The target is a cupin domain-containing protein from the Bacteroidota/Chlorobiota group.

Target sequence: MNTTISETKTPNLKVSKKGNTFKILEVTAETDALMPPHLSTNEAVVIVQEGDAVLEINGTTNHLTQNDVFVVPAATAHTLSIKSKFKAVVIMELDSQIEFVN

Starting binder sequence: MEEDLKLYEKLAELIKKGKYSKKEKFEIAKEAKELFKRNPKESEAFRYFMYEIVINLDVPFLFIKNGELVYEEDEIEELQ

A model of the two together, with the target as the first chain:
Amino acid sequence: MNTTISETKTPNLKVSKKGNTFKILEVTAETDALMPPHLSTNEAVVIVQEGDAVLEINGTTNHLTQNDVFVVPAATAHTLSIKSKFKAVVIMELDSQIEFVN
Amino acid sequence: MEEDLKLYEKLAELIKKGKYSKKEKFEIAKEAKELFKRNPKESEAFRYFMYEIVINLDVPFLFIKNGELVYEEDEIEELQ
């Protein structure tokens, strides 16, 4: 009964643009996609272009929908659960690194 | 499979450095594509490692689509 490793939906993701200070991630995802607990070493700005998602951080549930802007604090574990067909832009510093938390 | 475990460990170490020359970015991206091509849908750790590579390496020719690591040669010219 433990055959679900490949069944978890995860977002599509591309670093689409870079300037001298920031890199821009384009994120799209289907309903029920999940990013499990992860963090970035520097702050990240999430700008929702389409759909709904729930961002959980420090025991707080944040519902994000079209045109919402959310700032994820540096080095702070969070999850993202996709509630409807989703599109977002994530802005972070060029030297930002992402790590998944066990 | 032993060879792929060593490659995984090499890439994980390289990704931790956080700063890469242009040549290093190409080499890491190519090796990562081959690793994940040989090991599709391996484990959650492999799948999440793809995200770390894509975001930390930050090259436009390496991205994630439909749960897979994609390498598009046409985008490489933008690094020139």

Every structure and outcome here is a computed prediction, untested by experiment.

## Pro60 in a loop

We begin with P60L, at a binder loop proline that only grazes the target's Lys14 and Val15. The variant performs about level with its parent, the starting design, in silico. Leucine settles against target Val15, Ser16 and Lys18, while binder Arg47 loses its hydrogen bond to the backbone of target Thr8. The extra packing brings no net gain, and proline stays.

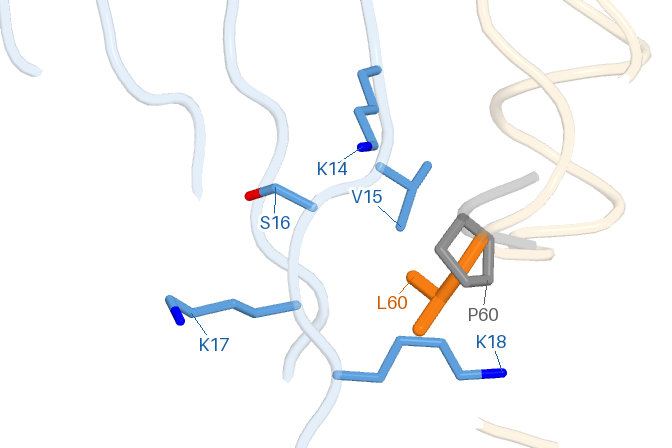
P60L beside target residues Lys14 to Lys18, with the old side chain gray, the new one orange and the target blue. In every panel, a dashed line is a polar contact in that particular model; the text counts only contacts that most of the models share.

## Neighbors on helix 3

V54F+I55V changes adjacent residues on the binder's third helix. Val54 lightly brushes target Leu13 and Val15; Ile55 rests on Leu13, Leu25 and Ile98, and its backbone hydrogen-bonds to Lys23. This pair is predicted to diminish binding sharply, and no reliable pose emerges. A phenyl ring may be too bulky here, though the variant cannot separate the two replacements.

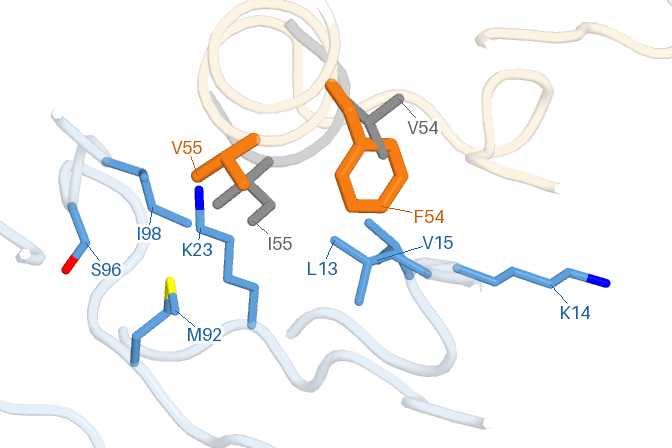
V54F+I55V near target Leu13, Val15, Lys23 and Ile98.

## Ile55 and Glu75

I55A+E75I trims that same isoleucine and replaces a helix 4 glutamate that forms a salt bridge with target Lys14. Predicted binding is essentially unchanged, so we keep the parent. Ala55 retains the Lys23 bond and touches Ile98, while Ile75 finds no lasting partner. Binder Val54 now packs against target Leu13, and binder Asn56 gains a hydrogen bond to Gln97, which may offset the losses.

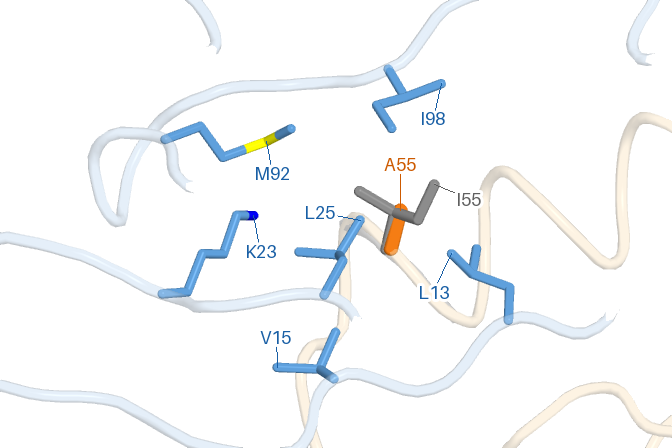
I55A among target Leu13, Lys23, Leu25 and Ile98.

## Ile64 on the strand

Next comes I64L, in the binder's first strand, where Ile64 makes a backbone-to-backbone hydrogen bond with target Leu13. The variant underperforms in silico. That bond survives, and binder Val54 even gains contact with Leu13, so the contacts do not explain the drop.

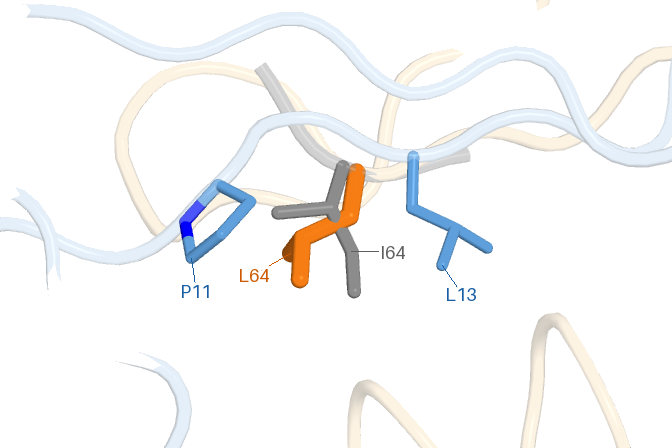
I64L next to target Pro11 and Leu13.

## Tyr48 and Ile55

In Y48N+I55V, both replacements lie on helix 3. Tyr48 leans on target Pro36 and Phe100, and Ile55 on the hydrophobic patch of Leu13, Leu25 and Ile98. Together they are predicted to boost binding, and this variant becomes the parent.

Asn48 touches only Phe100, while Val55 preserves the isoleucine's contacts. Binder Val54 gains packing on target Leu13, and Arg47 gives up its bond to target Thr8. Smaller side chains may let the helix seat better, but neither replacement can take the credit alone. Since Val55 is accommodated here, Phe54 looks the likelier cause of the earlier lost pose.

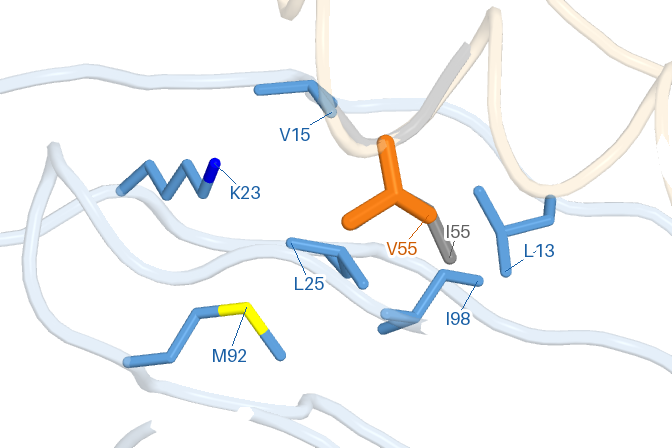
I55V among target Leu13, Lys23, Leu25 and Ile98.

## Val55 and Asp58

V55S+D58Q puts a polar group on that hydrophobic patch and removes a charge from the following loop. There, Asp58 lies against target Val15, Lys18 and Lys23, engaging Lys18 through both a backbone hydrogen bond and a salt bridge. The variant falls short of its parent in silico.

Ser55 lets go of Leu13 and Leu25. Gln58 abandons Lys18 and hydrogen-bonds instead to Lys23 and the backbone of Leu94, while binder Glu52 loses packing on target Ile98 and Glu99. A hydroxyl may be unwelcome on the patch, or the Lys18 backbone bond may be missed.

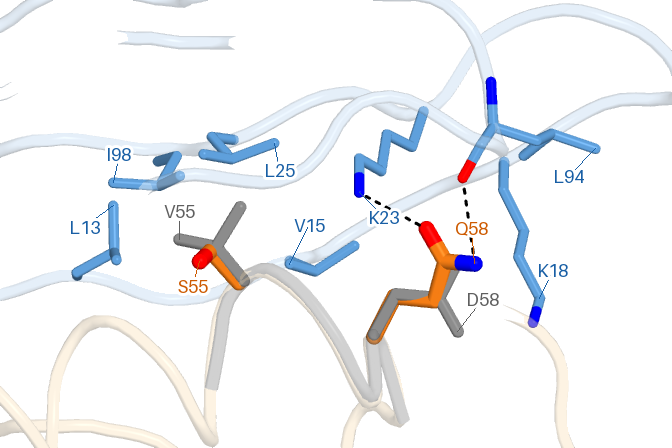
V55S+D58Q with target Leu13, Lys18, Lys23, Leu25, Leu94 and Ile98.

## Val54 on helix 3

V54I adds one carbon to a valine that, in this parent, packs against target Leu13. The replacement is predicted to diminish binding. Isoleucine only skims Leu13 and Val15, and nearby contacts disappear: binder Tyr51 with target Thr10, Val55 with Leu13, and Asp58 with Val15. Extra bulk probably nudges the helix off its seat, which would also fit the phenylalanine result.

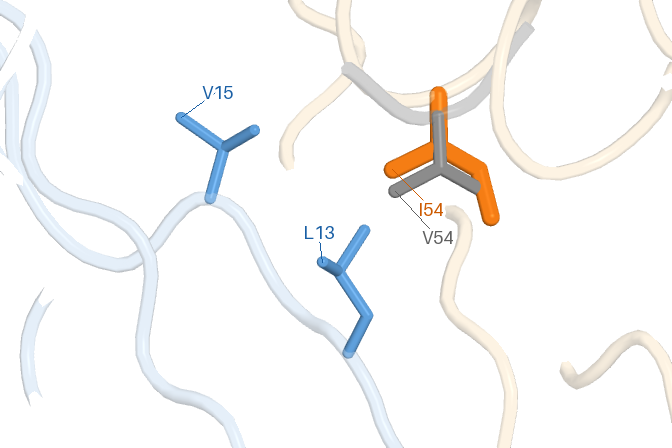
V54I beside target Leu13 and Val15.

## Ile64 in the current parent

We return to I64L, now with Asn48 and Val55 in place and Ile64 still paired with the backbone of target Leu13. Once more, leucine underperforms in silico. The pairing holds, and binder Glu52 loses contact with target Glu99, a distant change that offers no clear explanation.

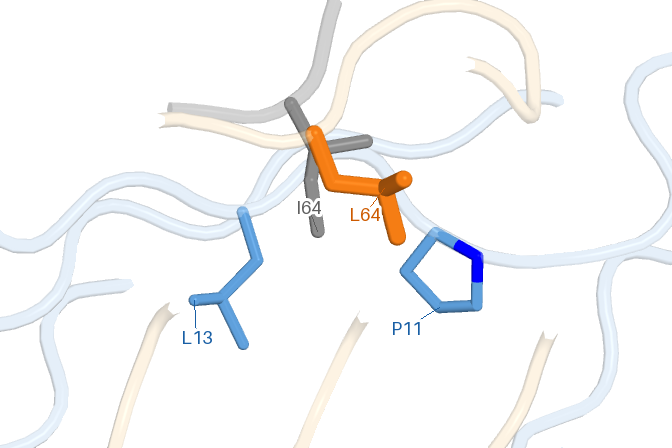
I64L in this parent, near target Pro11 and Leu13.

## Tyr20 at the periphery

Y20D replaces a binder loop tyrosine that has only a glancing contact with target Gln97. Predicted binding weakens. Aspartate makes no consistent contact with the target, and so small a loss hardly explains the outcome. The ring may help support the binder's own fold.

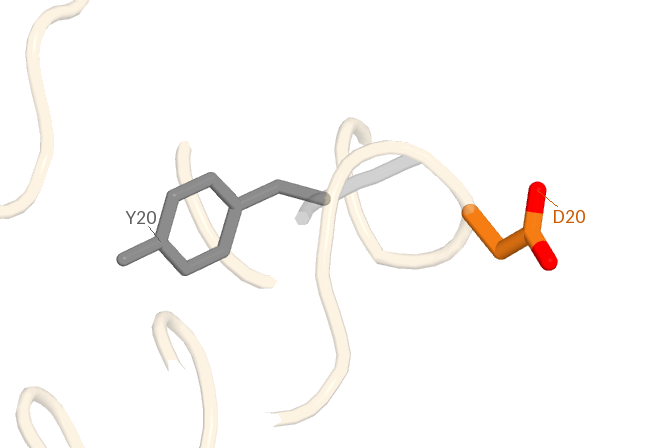
Y20D, with the old binder laid onto the new pose and no target residue close enough to draw.

## Glu52 and Ile64

E52L+I64Y alters both helix 3 and the strand. Glu52 lies along target Ile98, Glu99 and Phe100 and hydrogen-bonds to the Phe100 backbone, while Ile64 pairs with Leu13. The variant underperforms badly in silico, leaving no trustworthy pose to inspect. Leucine's side chain cannot form glutamate's hydrogen bond, and tyrosine may crowd the strand; either could be responsible.

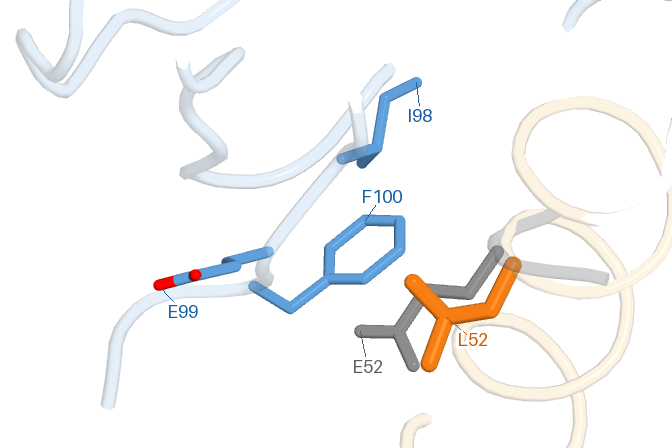
E52L beside target Ile98, Glu99 and Phe100.

## Glu52 alone

With E52Y, only the glutamate lying along target Ile98 to Phe100 changes. This replacement is predicted to diminish binding. Tyrosine still touches Ile98 and Phe100 and bonds to the Phe100 backbone, but loses Glu99. Elsewhere, binder Tyr51 loses its hydrogen bond to target Thr10, and Asp58 loses its Val15 packing and its backbone bond to Lys18. Fitting the ring seems to shift the binder, so keeping the local hydrogen bond is apparently not enough.

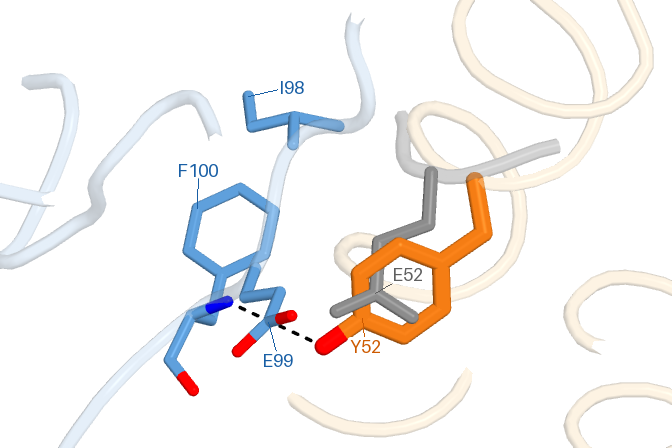
E52Y against target Ile98, Glu99 and Phe100.

## Asp58 alone

D58G removes the loop side chain that touches target Val15, Lys18 and Lys23 and forms the salt bridge with Lys18. The variant outperforms its parent in silico and takes its place.

Gly58 keeps just the backbone hydrogen bond to Lys18, and binder Val54 loses its packing on target Leu13. Exposed salt bridges often contribute little, and glycine may let the loop turn with less strain. Notice that the earlier glutamine lost this backbone bond, which may matter more than the charge.

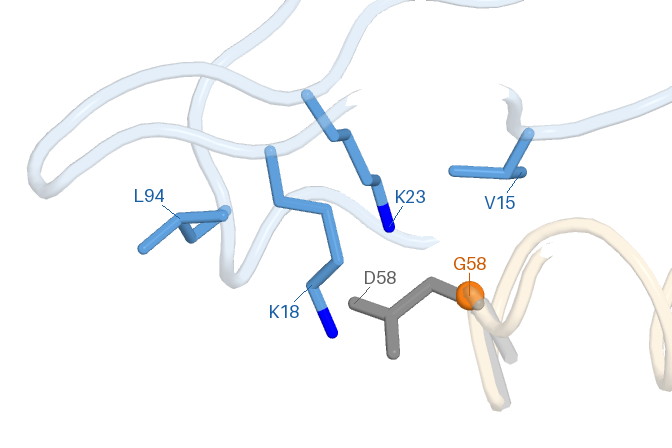
D58G near target Val15, Lys18, Lys23 and Leu94.

## Another side chain at 64

I64M places a flexible, unbranched side chain at the strand position paired with target Leu13. Methionine is predicted to boost binding, and we carry it forward. The backbone bond is the same as before, so the contacts leave the gain unexplained. Perhaps methionine fits its surroundings more easily than branched isoleucine or leucine.

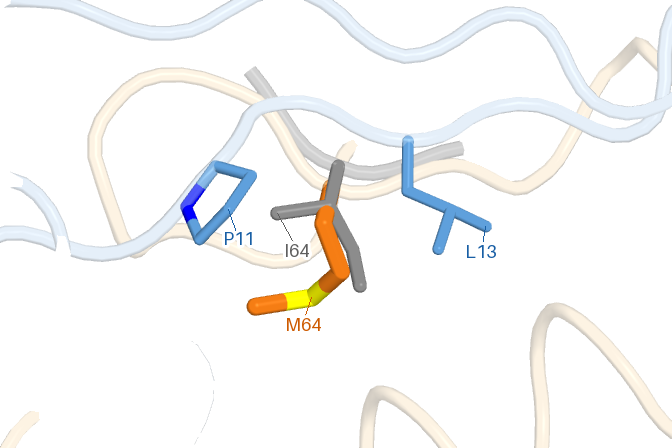
I64M next to target Pro11 and Leu13.

## Ser43 and Met64

S43Q+M64V combines a binder loop serine that has no stable target contact with the methionine paired to target Leu13. In silico, the combination underperforms. Gln43 also stays clear of the target, and Val64 keeps the backbone bond. A preference for an unbranched residue at 64 would fit, but the contacts are uninformative and Gln43 could contribute.

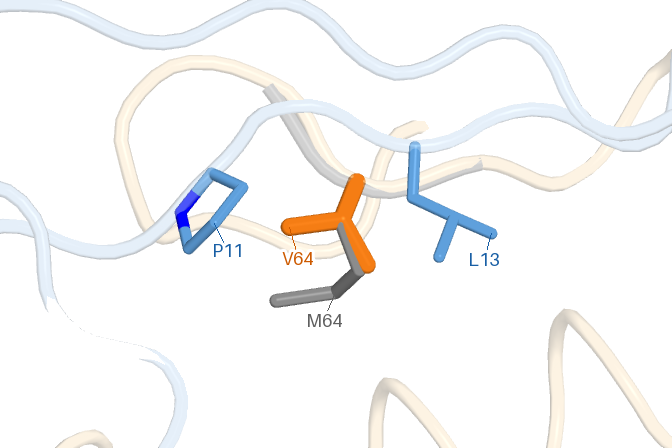
M64V next to target Pro11 and Leu13.

## Asn48 and Glu52

N48V+E52V replaces two polar residues one helical turn apart. Both touch target Phe100, and Glu52 also bonds to its backbone and lies along Ile98 and Glu99. Predicted binding falls steeply, with no dependable pose. Valine cannot supply that side-chain hydrogen bond, and two beta-branched residues may also destabilize the helix. Their separate effects remain unknown.

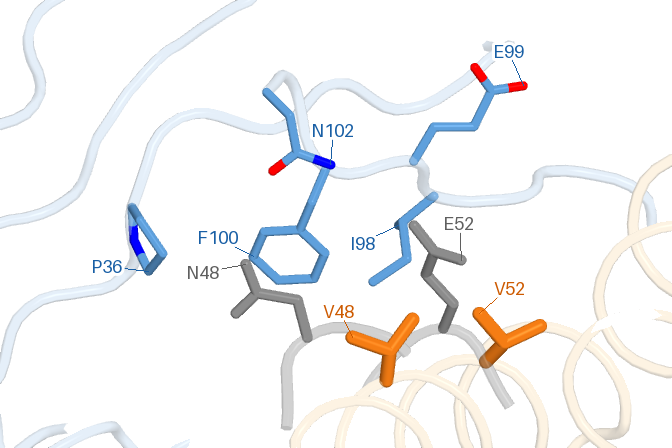
N48V+E52V, with the variant laid onto the earlier design's pose, near target Pro36, Ile98, Glu99, Phe100 and Asn102.

## Asn56 on helix 3

N56Y replaces an asparagine that rests on target Gln97 and hydrogen-bonds to the backbone of Ile98. The parent outperforms this variant in silico. Tyrosine keeps the Gln97 contact but loses the hydrogen bond. Binder Lys16 also loses its backbone bond to Gln97, and Val55 leaves target Leu25. A compact amide probably suits this exposed stretch of backbone better than a large ring.

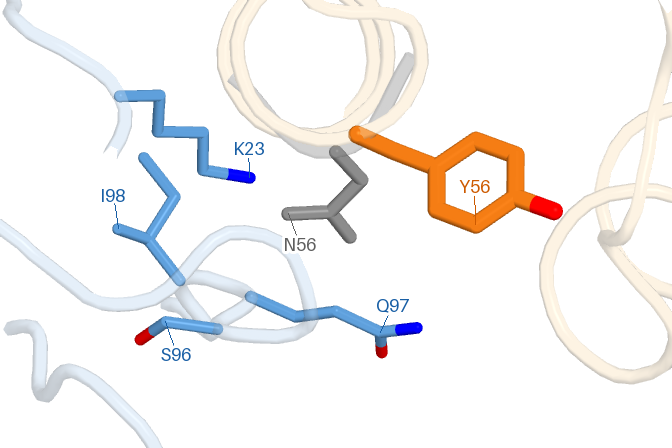
N56Y near target Lys23, Ser96, Gln97 and Ile98.

## Glu52 and Phe63

E52D+F63I shortens the glutamate bonded to the backbone of target Phe100 and replaces a strand phenylalanine that lies against target Lys14. The pair is predicted to diminish binding severely.

Ile63 still packs on Lys14, and binder Val54 regains target Leu13, but Asp52 scarcely reaches Ile98, Glu99 or Phe100 and loses the hydrogen bond. Aspartate keeps the charge, so reach is probably what is missing, although Ile63 may share the blame.

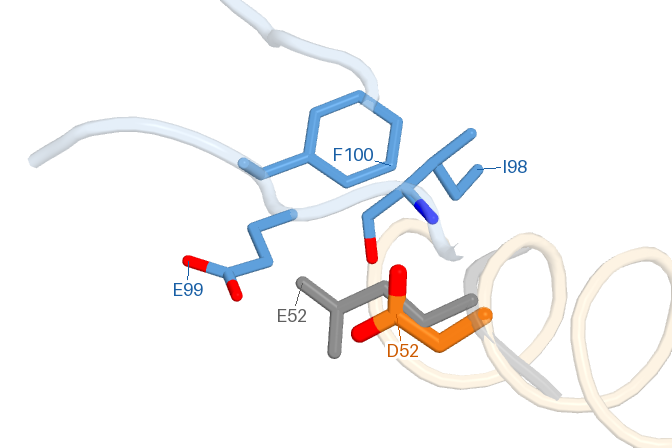
E52D beside target Ile98, Glu99 and Phe100.

## What the predictions favor

The best design carries Y48N+I55V+D58G+I64M. It far outperforms the starting binder in silico, and its interface is predicted with confidence.

Final binder sequence: MEEDLKLYEKLAELIKKGKYSKKEKFEIAKEAKELFKRNPKESEAFRNFMYEIVVNLGVPFLFMKNGELVYEEDEIEELQ

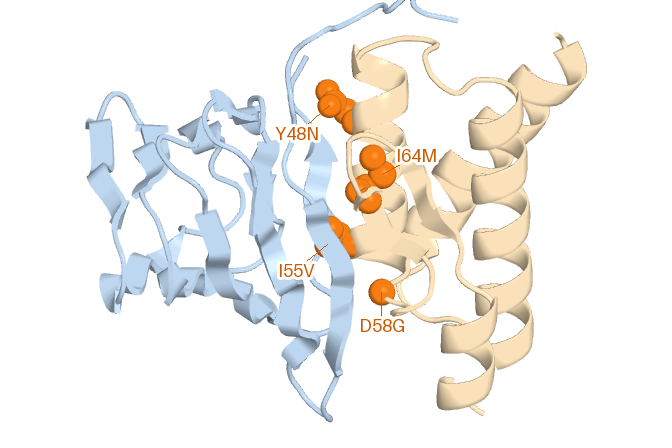
The whole final complex, with the target pale blue, the binder pale orange and side chains that differ from the start as orange spheres.

The predictions favor a binder whose third helix carries the interface. Its Tyr51, never varied here, packs on target Thr10, Leu13, Met35 and Phe100 and hydrogen-bonds to Thr10 and the Pro11 backbone. Binder Glu52 and Asn56 bond to the target backbone at Phe100 and Ile98, so the favored choices are a long, flexible glutamate at 52 and a compact amide at 56. Modest hydrophobic side chains suit binder positions 54 and 55, facing the patch around target Leu13. Asparagine serves at 48, though its benefit appears only together with Val55.

Beyond the helix, the predictions favor backbone contacts: binder Gly58 with target Lys18, and binder Met64 with target Leu13. Methionine is the best residue tried at 64, for reasons the contacts do not reveal.

They argue against extra bulk at 54, aromatic rings at 52 or 56, leucine at 64 and aspartate at 20. Every variant that replaces Glu52 fares worse. Added contacts alone are a poor guide, since extra packing at 60 brings no gain, while removing the side chain at 58, salt bridge included, improves predicted binding.